# Side-chain choices in a minibinder for a DUF3237 protein

The target, a DUF3237 family protein from Sphingomonadales: MGPREFSVPADHNAEFIGELGFEPAFSVTIKHDPAVVIGGPKGERIYRKVTGGTVKGKINGTFYPDGTGEYSLGRSDGVIDINAHLLMRDENGEWIYLYNTGYLRPDGYYRVTSWVDADVRGKHGWVLGLFFIGSGKLAADGRSTTIDFYEVT

The starting binder, 82 residues long: MSEDLQEAAEAGQLHDARVEELSAEDKSLVSRFLILAARSQSLDDYRALVREFAEENDVSPGVREALELALRVAEANDRDRR

Computed backbone of the complex, before any changes:
Amino acid sequence: MGPREFSVPADHNAEFIGELGFEPAFSVTIKHDPAVVIGGPKGERIYRKVTGGTVKGKINGTFYPDGTGEYSLGRSDGVIDINAHLLMRDENGEWIYLYNTGYLRPDGYYRVTSWVDADVRGKHGWVLGLFFIGSGKLAADGRSTTIDFYEVT
Amino acid sequence: MSEDLQEAAEAGQLHDARVEELSAEDKSLVSRFLILAARSQSLDDYRALVREFAEENDVSPGVREALELALRVAEANDRDRR
């Protein structure tokens, strides 16, 4: 017997029909080193080591710097394909993982989605199965990034 | 509270306010600068970028002010780290 085929009922749950909604969830400030840029045939590989940062909102805590960072791709049209793997630790010592993908355009459009993982036994199981959208901003000195995350409802 | 951290915060707030007043085209120029600035390896590199970017793009007075405020943030944060 093969894998179960995904199917959608003929009449969707009415609570999820219509316009998308957005609820504020948490905001991050991610501190990072200057970018390392590698100009390859696919574009510019842009690495930024995370050195720290904070999260505030429905999650409160700090960023863990080791083994995490931004591994984005600078395209020939000037768009940056964001690709970042981040690890946060809340005020109680619980780990939360963020995998951010999206776009930073030359005109300042900075939008990402985040796949957020947390331990099912902890207090942040509420993130599991939610879709998150973030609005990003680079700090003026180029050494931090703020992202305001929203739950898609 | 460090005087340099306070200066960086005040300059950053002013920078953001000035950018909000700019035309869409000028906002895009500031955004392009900030993306390049994230690559600077030192304060001297940052200063050179401000000058070169402003000259190459013949920036308006409003954009020049936003770039100078961004540099002020970088300078204040650099002093705090020393």
């Amino acid at each position: 017997m093969g894998p179960r085929e995904f199917s959608v009922p003929a009449d969707h749950n009415a609570e999820f029909i219509g316009e998308l909604g957005f609820e504020p969830a948490f905001s991050v400030t991610i501190k990072h080193d200057p970018a390392v840029v590698i100009g390859g045939p696919k574009g510019e590989r842009i690495y930024r080591k995370v050195t720290g940062g904070t999260v505030k909102g429905k999650i409160n805590g700090t960023f863990y710097p080791d083994g995490t960072g931004e591994y984005s791709l600078g395209r020939s049209d000037g768009v940056i394909d964001i690709n970042a793997h981040l690890l946060m630790r809340d005020e109680n010592g619980e780990w939360i993982y963020l995998y951010n993908t999206g776009y930073l355009r030359p005109d300042g459009y900075y939008r990402v989605t985040s796949w957020v993982d947390a331990d099912v036994r902890g207090k942040h199981g509420w993130v599991l199965g939610l879709f998150f959208i973030g609005s990003g901003k680079l700090a003026a000195d180029g050494r931090s990034t703020t992202i305001d995350f929203y739950e898609v409802t | 509270m460090s005087e340099d951290l306070q200066e960086a915060a005040e300059a950053g707030q002013l920078h953001d306010a000035r950018v909000e007043e700019l035309s869409a085209e000028d906002k895009s120029l500031v955004s392009r600068f900030l993306i390049l600035a994230a690559r600077s390896q030192s304060l001297d590199d940052y200063r050179a970028l401000v000058r070169e970017f402003a000259e190459e793009n013949d920036v308006s007075p409003g954009v020049r002010e936003a770039l100078e405020l961004a540099l002020r943030v970088a300078e204040a944060n650099d002093r705090d780290r020393r």

The site combined target strands with loops around A35, P106 and A140. Binder helix 2 lay across it, with I35 against target L104, L34 against target A140, and R39 in a salt bridge with target E44. Binder helices 3 and 4 met target A140 and D141, while D16 in helix 1 paired with target K137.

All structures and outcomes here were computed, by predicting each complex and scoring its interface, and none was measured. Each trial was built on and compared with the best design so far, called the parent. Every change refers to a binder residue.

## Helix 4 beside target D141

Trial 1 combined R32L and V73N, and it ranked far lower than the parent. In helix 2, R32 had rested against target P106, and in helix 4, V73 had touched target A140 and D141. The variant could not be placed reliably on the target, so its contacts offered no explanation.

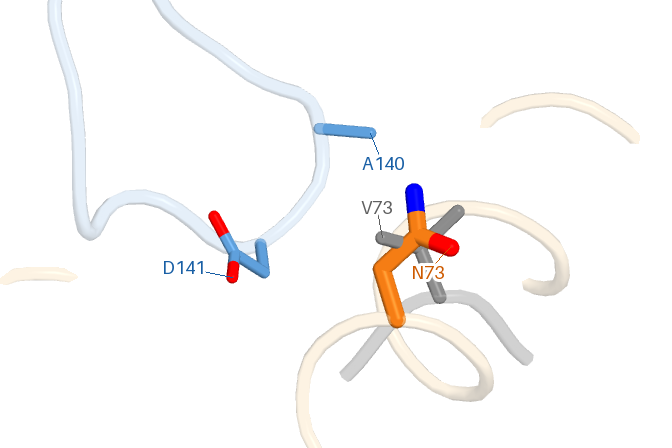
V73N is shown on the parent's pose, with the old side chain gray, the new one orange, and target A140 and D141 blue. These views use one predicted model apiece and draw its polar contacts as dashes; the text goes by what most predictions agree on, which may be fewer bonds.

Trial 2, V73F with N77K, underperformed in silico by a wide margin. It enlarged the valine beside the target loop and replaced an asparagine that had hydrogen-bonded to target D141. Lysine can pair with aspartate, but two larger side chains may have crowded the loop. Without a dependable pose, this remained a guess.

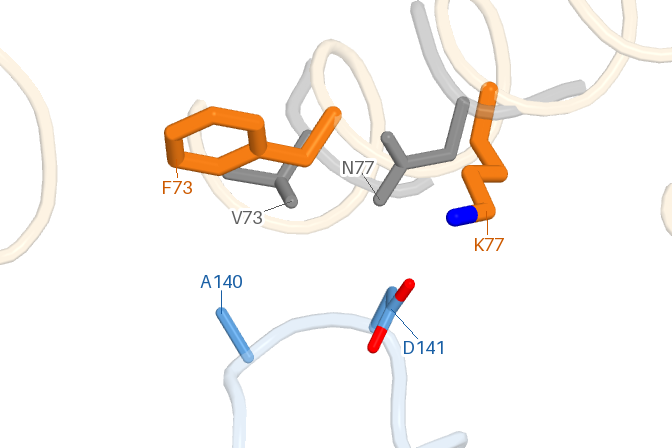
V73F and N77K are laid onto the parent's pose beside target A140 and D141.

## Helix 2 and its neighbors

Trial 3 introduced L34I and S40A, and the pair ranked far higher. In helix 2, I34 kept leucine's contact with target A140 and also reached target L138. In the following loop, A40 gave up serine's side-chain hydrogen bond to target R143 but retained the backbone one.

Nearby, the backbone of binder A37 gained a hydrogen bond to target R143, and binder A38 met target G142. Binder V73 drew away from target A140, as did binder A74 from target D141. Helix 2 may have settled more snugly, though neither change could be credited alone. Both were carried forward.

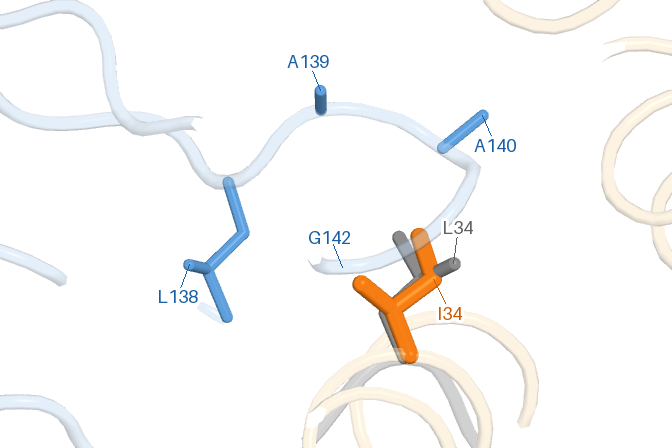
L34I is shown with target L138, A139, A140 and G142.

In trial 4, A38M outperformed the parent in silico. Near the end of helix 2, alanine had touched target G142 and shared a backbone hydrogen bond with target A35. Methionine preserved both, extended to target R48 and L138, and added a bond from its backbone to target R143. Its long, flexible, nonpolar side chain probably filled space that alanine had left empty. M38 joined the parent.

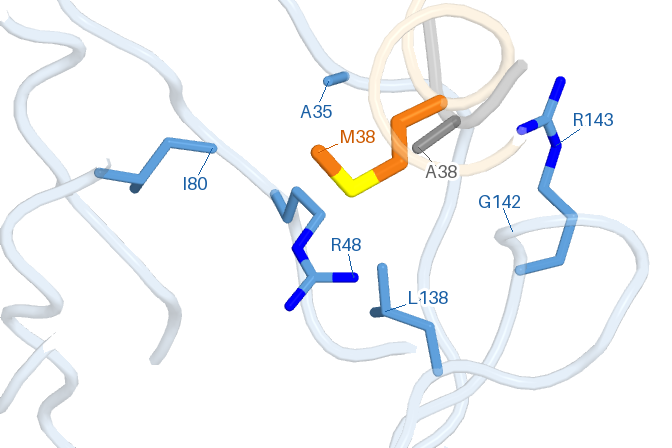
A38M is shown among target A35, R48, I80, L138, G142 and R143.

Trial 5, N77L, was expected to reduce affinity. The asparagine in helix 4 had hydrogen-bonded to target D141, whereas leucine only grazed it. The two side chains are similar in size, so the likely cost was leaving the carboxylate without this polar partner.

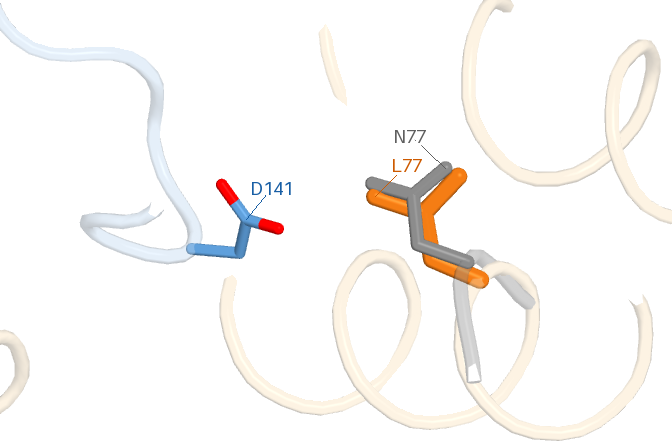
N77L is shown beside target D141.

With M38L, trial 6 ranked far worse. Leucine still lay against target R48 and L138, but the contact with target G142 disappeared, along with the backbone bonds to target A35 and R143. Even alanine had supported the bond to target A35, which suggested that leucine's branched shape displaced the end of the helix.

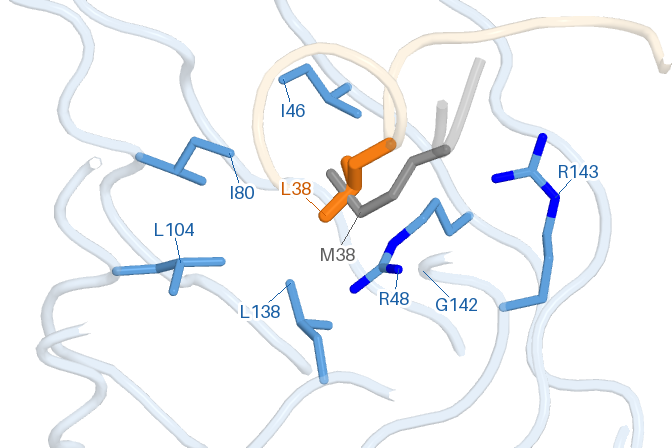
M38L is shown among target I46, R48, I80, L104, L138, G142 and R143.

Trial 7 paired S31W with A70K and was far inferior by the score. In helix 2, S31 had touched target D107 and hydrogen-bonded to the backbone of target P106 and G108. In helix 4, A70 had sat against target A140. No trustworthy pose emerged. Both small residues had been close to the target, so either replacement might have lacked room.

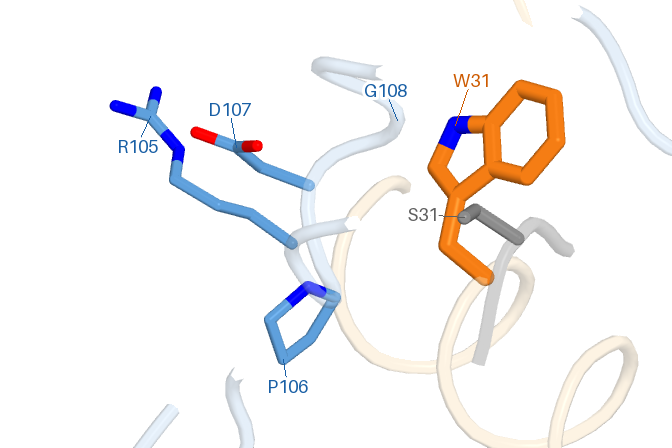
S31W is shown with target R105, P106, D107 and G108.

## Helix 3 and the loop before it

Trial 8, D45E, ranked about level with the parent and was not kept. Neither residue at this helix 3 position made a lasting contact with the target, so a longer side chain of the same charge presumably mattered little.

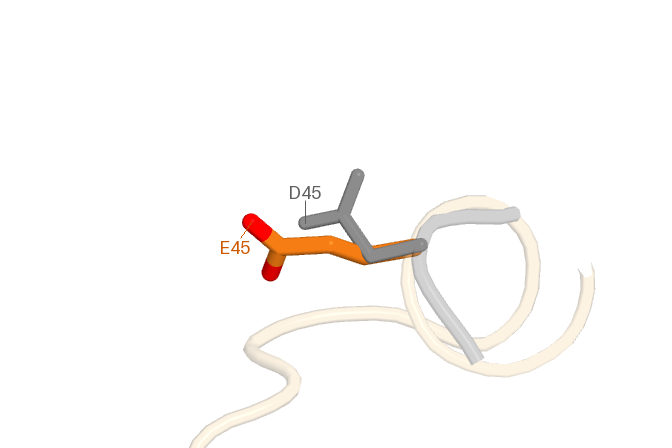
D45E is shown with no target residue close enough to draw.

In trial 9, Q41M ranked lower. From the binder's loop, glutamine had hydrogen-bonded to the backbone of target A35, while methionine merely brushed target P34 and A35. Methionine has similar reach but no amide, so the missing bond was the probable cause.

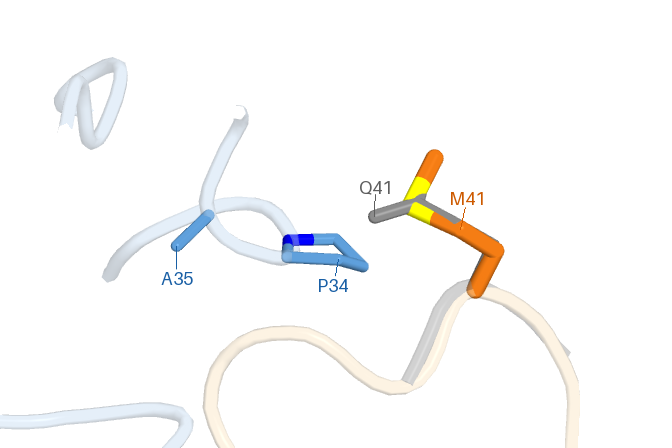
Q41M is shown beside target P34 and A35.

## The target loops at A140, P106 and A35

Trial 10, A70S, was expected to enhance affinity. Alanine had simply rested against target A140, whereas serine hydrogen-bonded to that residue's backbone. Binder Y46 also gained a bond to the backbone of target D141. The hydroxyl apparently supplied a polar partner while adding little bulk. S70 was carried forward.

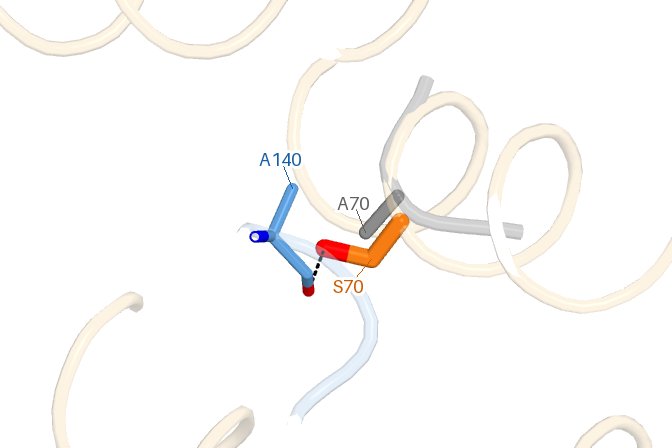
A70S is shown next to target A140.

Trial 11 combined S28A with S70N and underperformed in silico. In helix 2, A28 still touched target D107, and in helix 4, N70 still bonded to the backbone of target A140. However, binder I34 lost its contact with target A140 as binder V73 regained one. The larger asparagine may have shifted the fit around this loop, but its effect could not be separated from that of S28A.

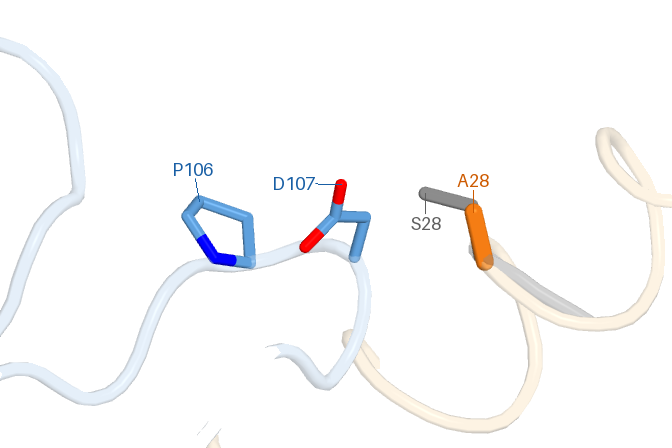
S28A is shown with target P106 and D107.

R32P and I34V, together in trial 12, ranked worse. V34 retained isoleucine's contacts with target L138 and A140. P32 scarcely reached target P106, against which arginine had packed, and binder S28 and S31 both lost contact with target D107. Proline lacks the backbone NH that a helix relies on and may have distorted helix 2, although the smaller valine could also have contributed.

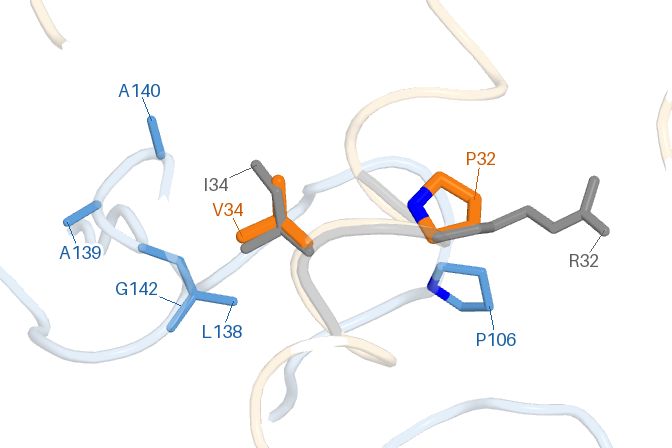
R32P and I34V are shown with target P106, L138, A139, A140 and G142.

Trial 13, R32Y with Q41K, was inferior by the score. Y32 exchanged packing against target P106 for a hydrogen bond between their backbones, and binder I35 gained contact with that proline. K41 lost glutamine's bond to target A35 and only skimmed target P34. That loss echoed Q41M and was a plausible cause, though R32Y was never tested alone.

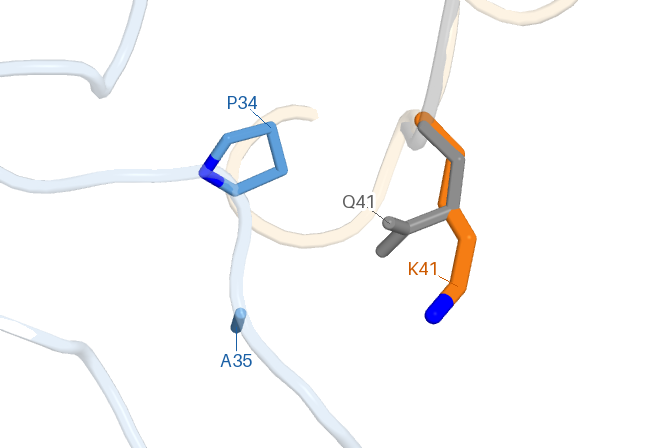
Q41K is shown beside target P34 and A35.

## Helices 1, 2 and 4 around the site

In trial 14, A9V left the ranking essentially unchanged and was not adopted. Neither alanine nor valine at this helix 1 position touched the target consistently, so the added nonpolar surface seemingly had nothing there to meet.

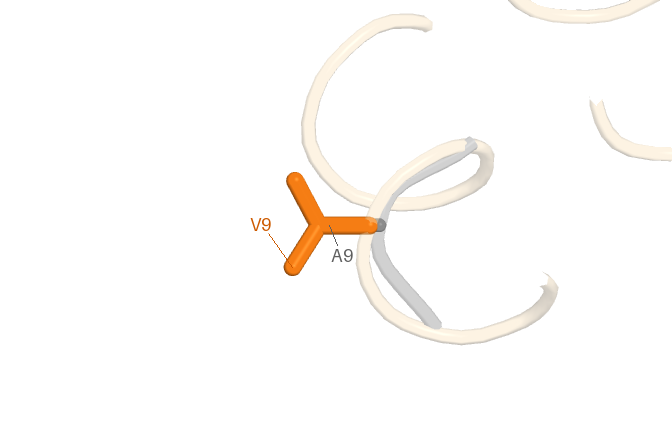
A9V is shown with no target residue near enough to appear.

Trial 15 made V73N alone, and it ranked far lower. Valine had packed against target D141, but asparagine held no stable target contact. Binder S31 also lost contact with target D107, and the hydrogen bonds from binder M38 to target R143 and from binder Y46 to target D141 disappeared. Such scattered losses suggested that the nonpolar valine helped position the helices. This change might also have been enough to account for trial 1, although the parent differed.

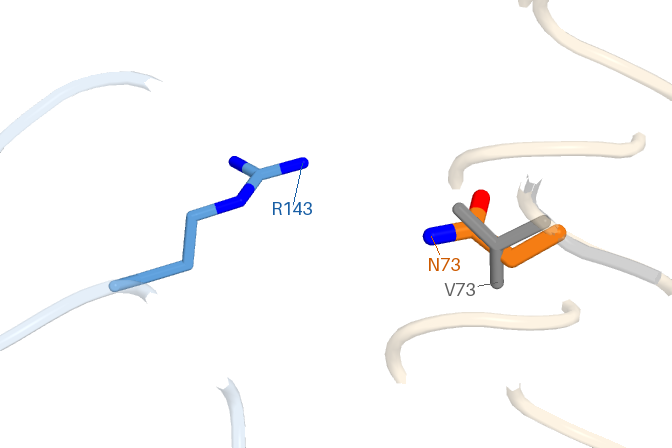
V73N is shown with target R143, with the parent binder laid onto the variant's pose.

Trial 16, I34G, was expected to reduce affinity greatly. Isoleucine had packed against target L138 and A140, while glycine made only glancing contact with target L138 and G142. Binder S31 again lost target D107, and binder Y46 lost its bond to target D141. Removing the side chain probably left a cavity, and glycine may also have loosened the helix.

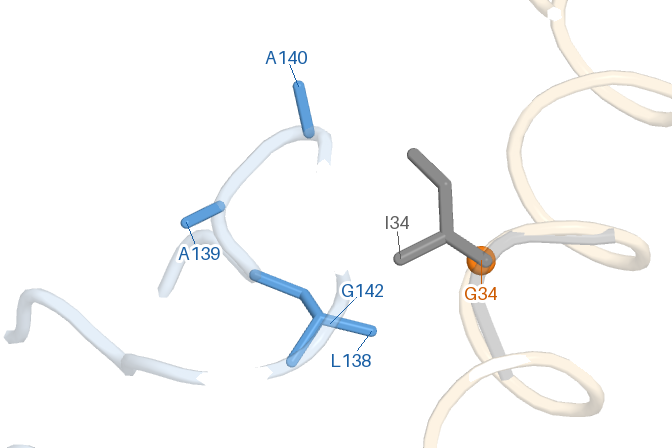
I34G is shown with target L138, A139, A140 and G142.

In trial 17, S70W underperformed heavily in silico. Serine had bonded to the backbone of target A140, and the tryptophan variant had no reliable placement. A bulky ring probably could not fit where alanine and serine had, a reading consistent with the paired trials that put lysine or asparagine here.

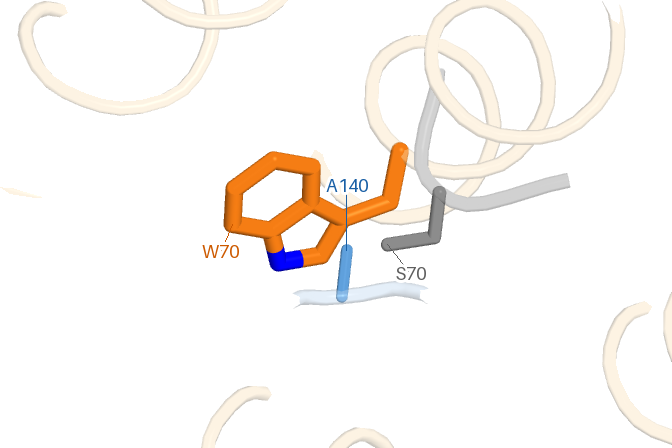
S70W is shown next to target A140.

Trial 18 combined I35E and A74R, and it ranked far worse. In helix 2, I35 had lain against target L104, while A74 in helix 4 had only lightly touched target D141. The predicted pose was too uncertain to interpret. Burying a carboxylate against leucine would be costly, but the long arginine might have interfered as well.

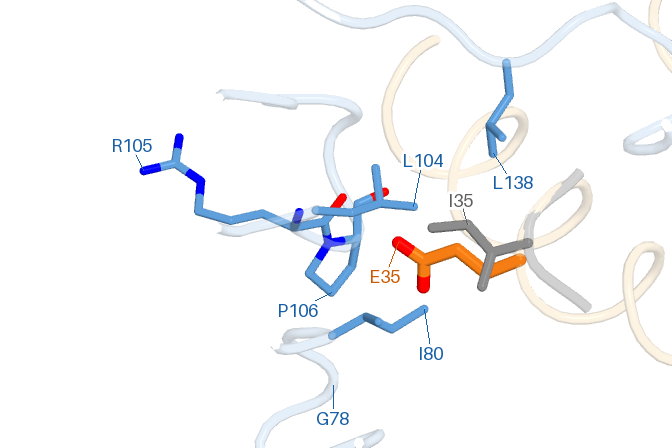
I35E is laid onto the parent's pose among target G78, I80, L104, R105, P106 and L138.

## The whole interface

The best design came from trial 10 and carried L34I, A38M, S40A and A70S. It ranked far higher than the start, and its interface was predicted with confidence.

Its sequence: MSEDLQEAAEAGQLHDARVEELSAEDKSLVSRFIILAMRAQSLDDYRALVREFAEENDVSPGVREALELSLRVAEANDRDRR

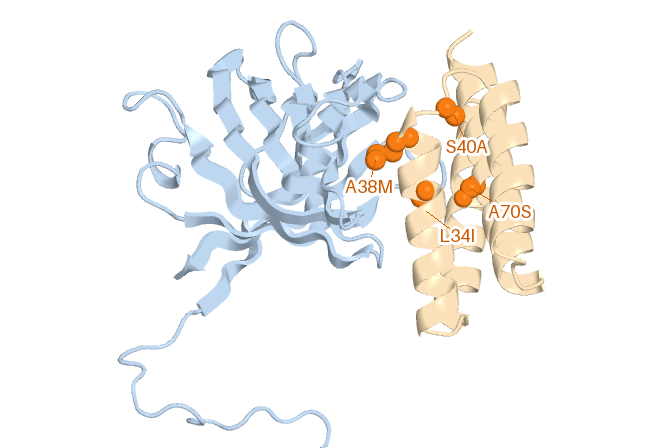
The final complex is shown with the target pale blue, the binder pale orange, and the side chains that differ from the start as orange spheres.

The predictions favored a nonpolar face on binder helix 2, with isoleucine at 34 against target L138 and A140, and flexible methionine at 38 reaching target R48, L138 and G142. Binder I35 covered target L104. Alanine sufficed at binder position 40, where the backbone held target R143. The salt bridges from binder D16 and R39 persisted but were never tested.

Around that face, the predictions favored hydrogen-bonding side chains of suitable length: binder Q41 for the backbone of target A35, binder S70 for the backbone of target A140, and binder N77 for target D141. Binder S31 and Y46 also bonded to target backbone, and valine was preferred over asparagine at binder position 73.

In the binder, the predictions disfavored glycine at 34, leucine at 38, tryptophan at 70, and nonpolar replacements for the amides at 41 and 77. Paired changes argued, less certainly, against bulk at 31, proline at 32 and charge at 35. Overall, they favored well-shaped nonpolar side chains against the target's strands and modestly sized polar ones against its loops.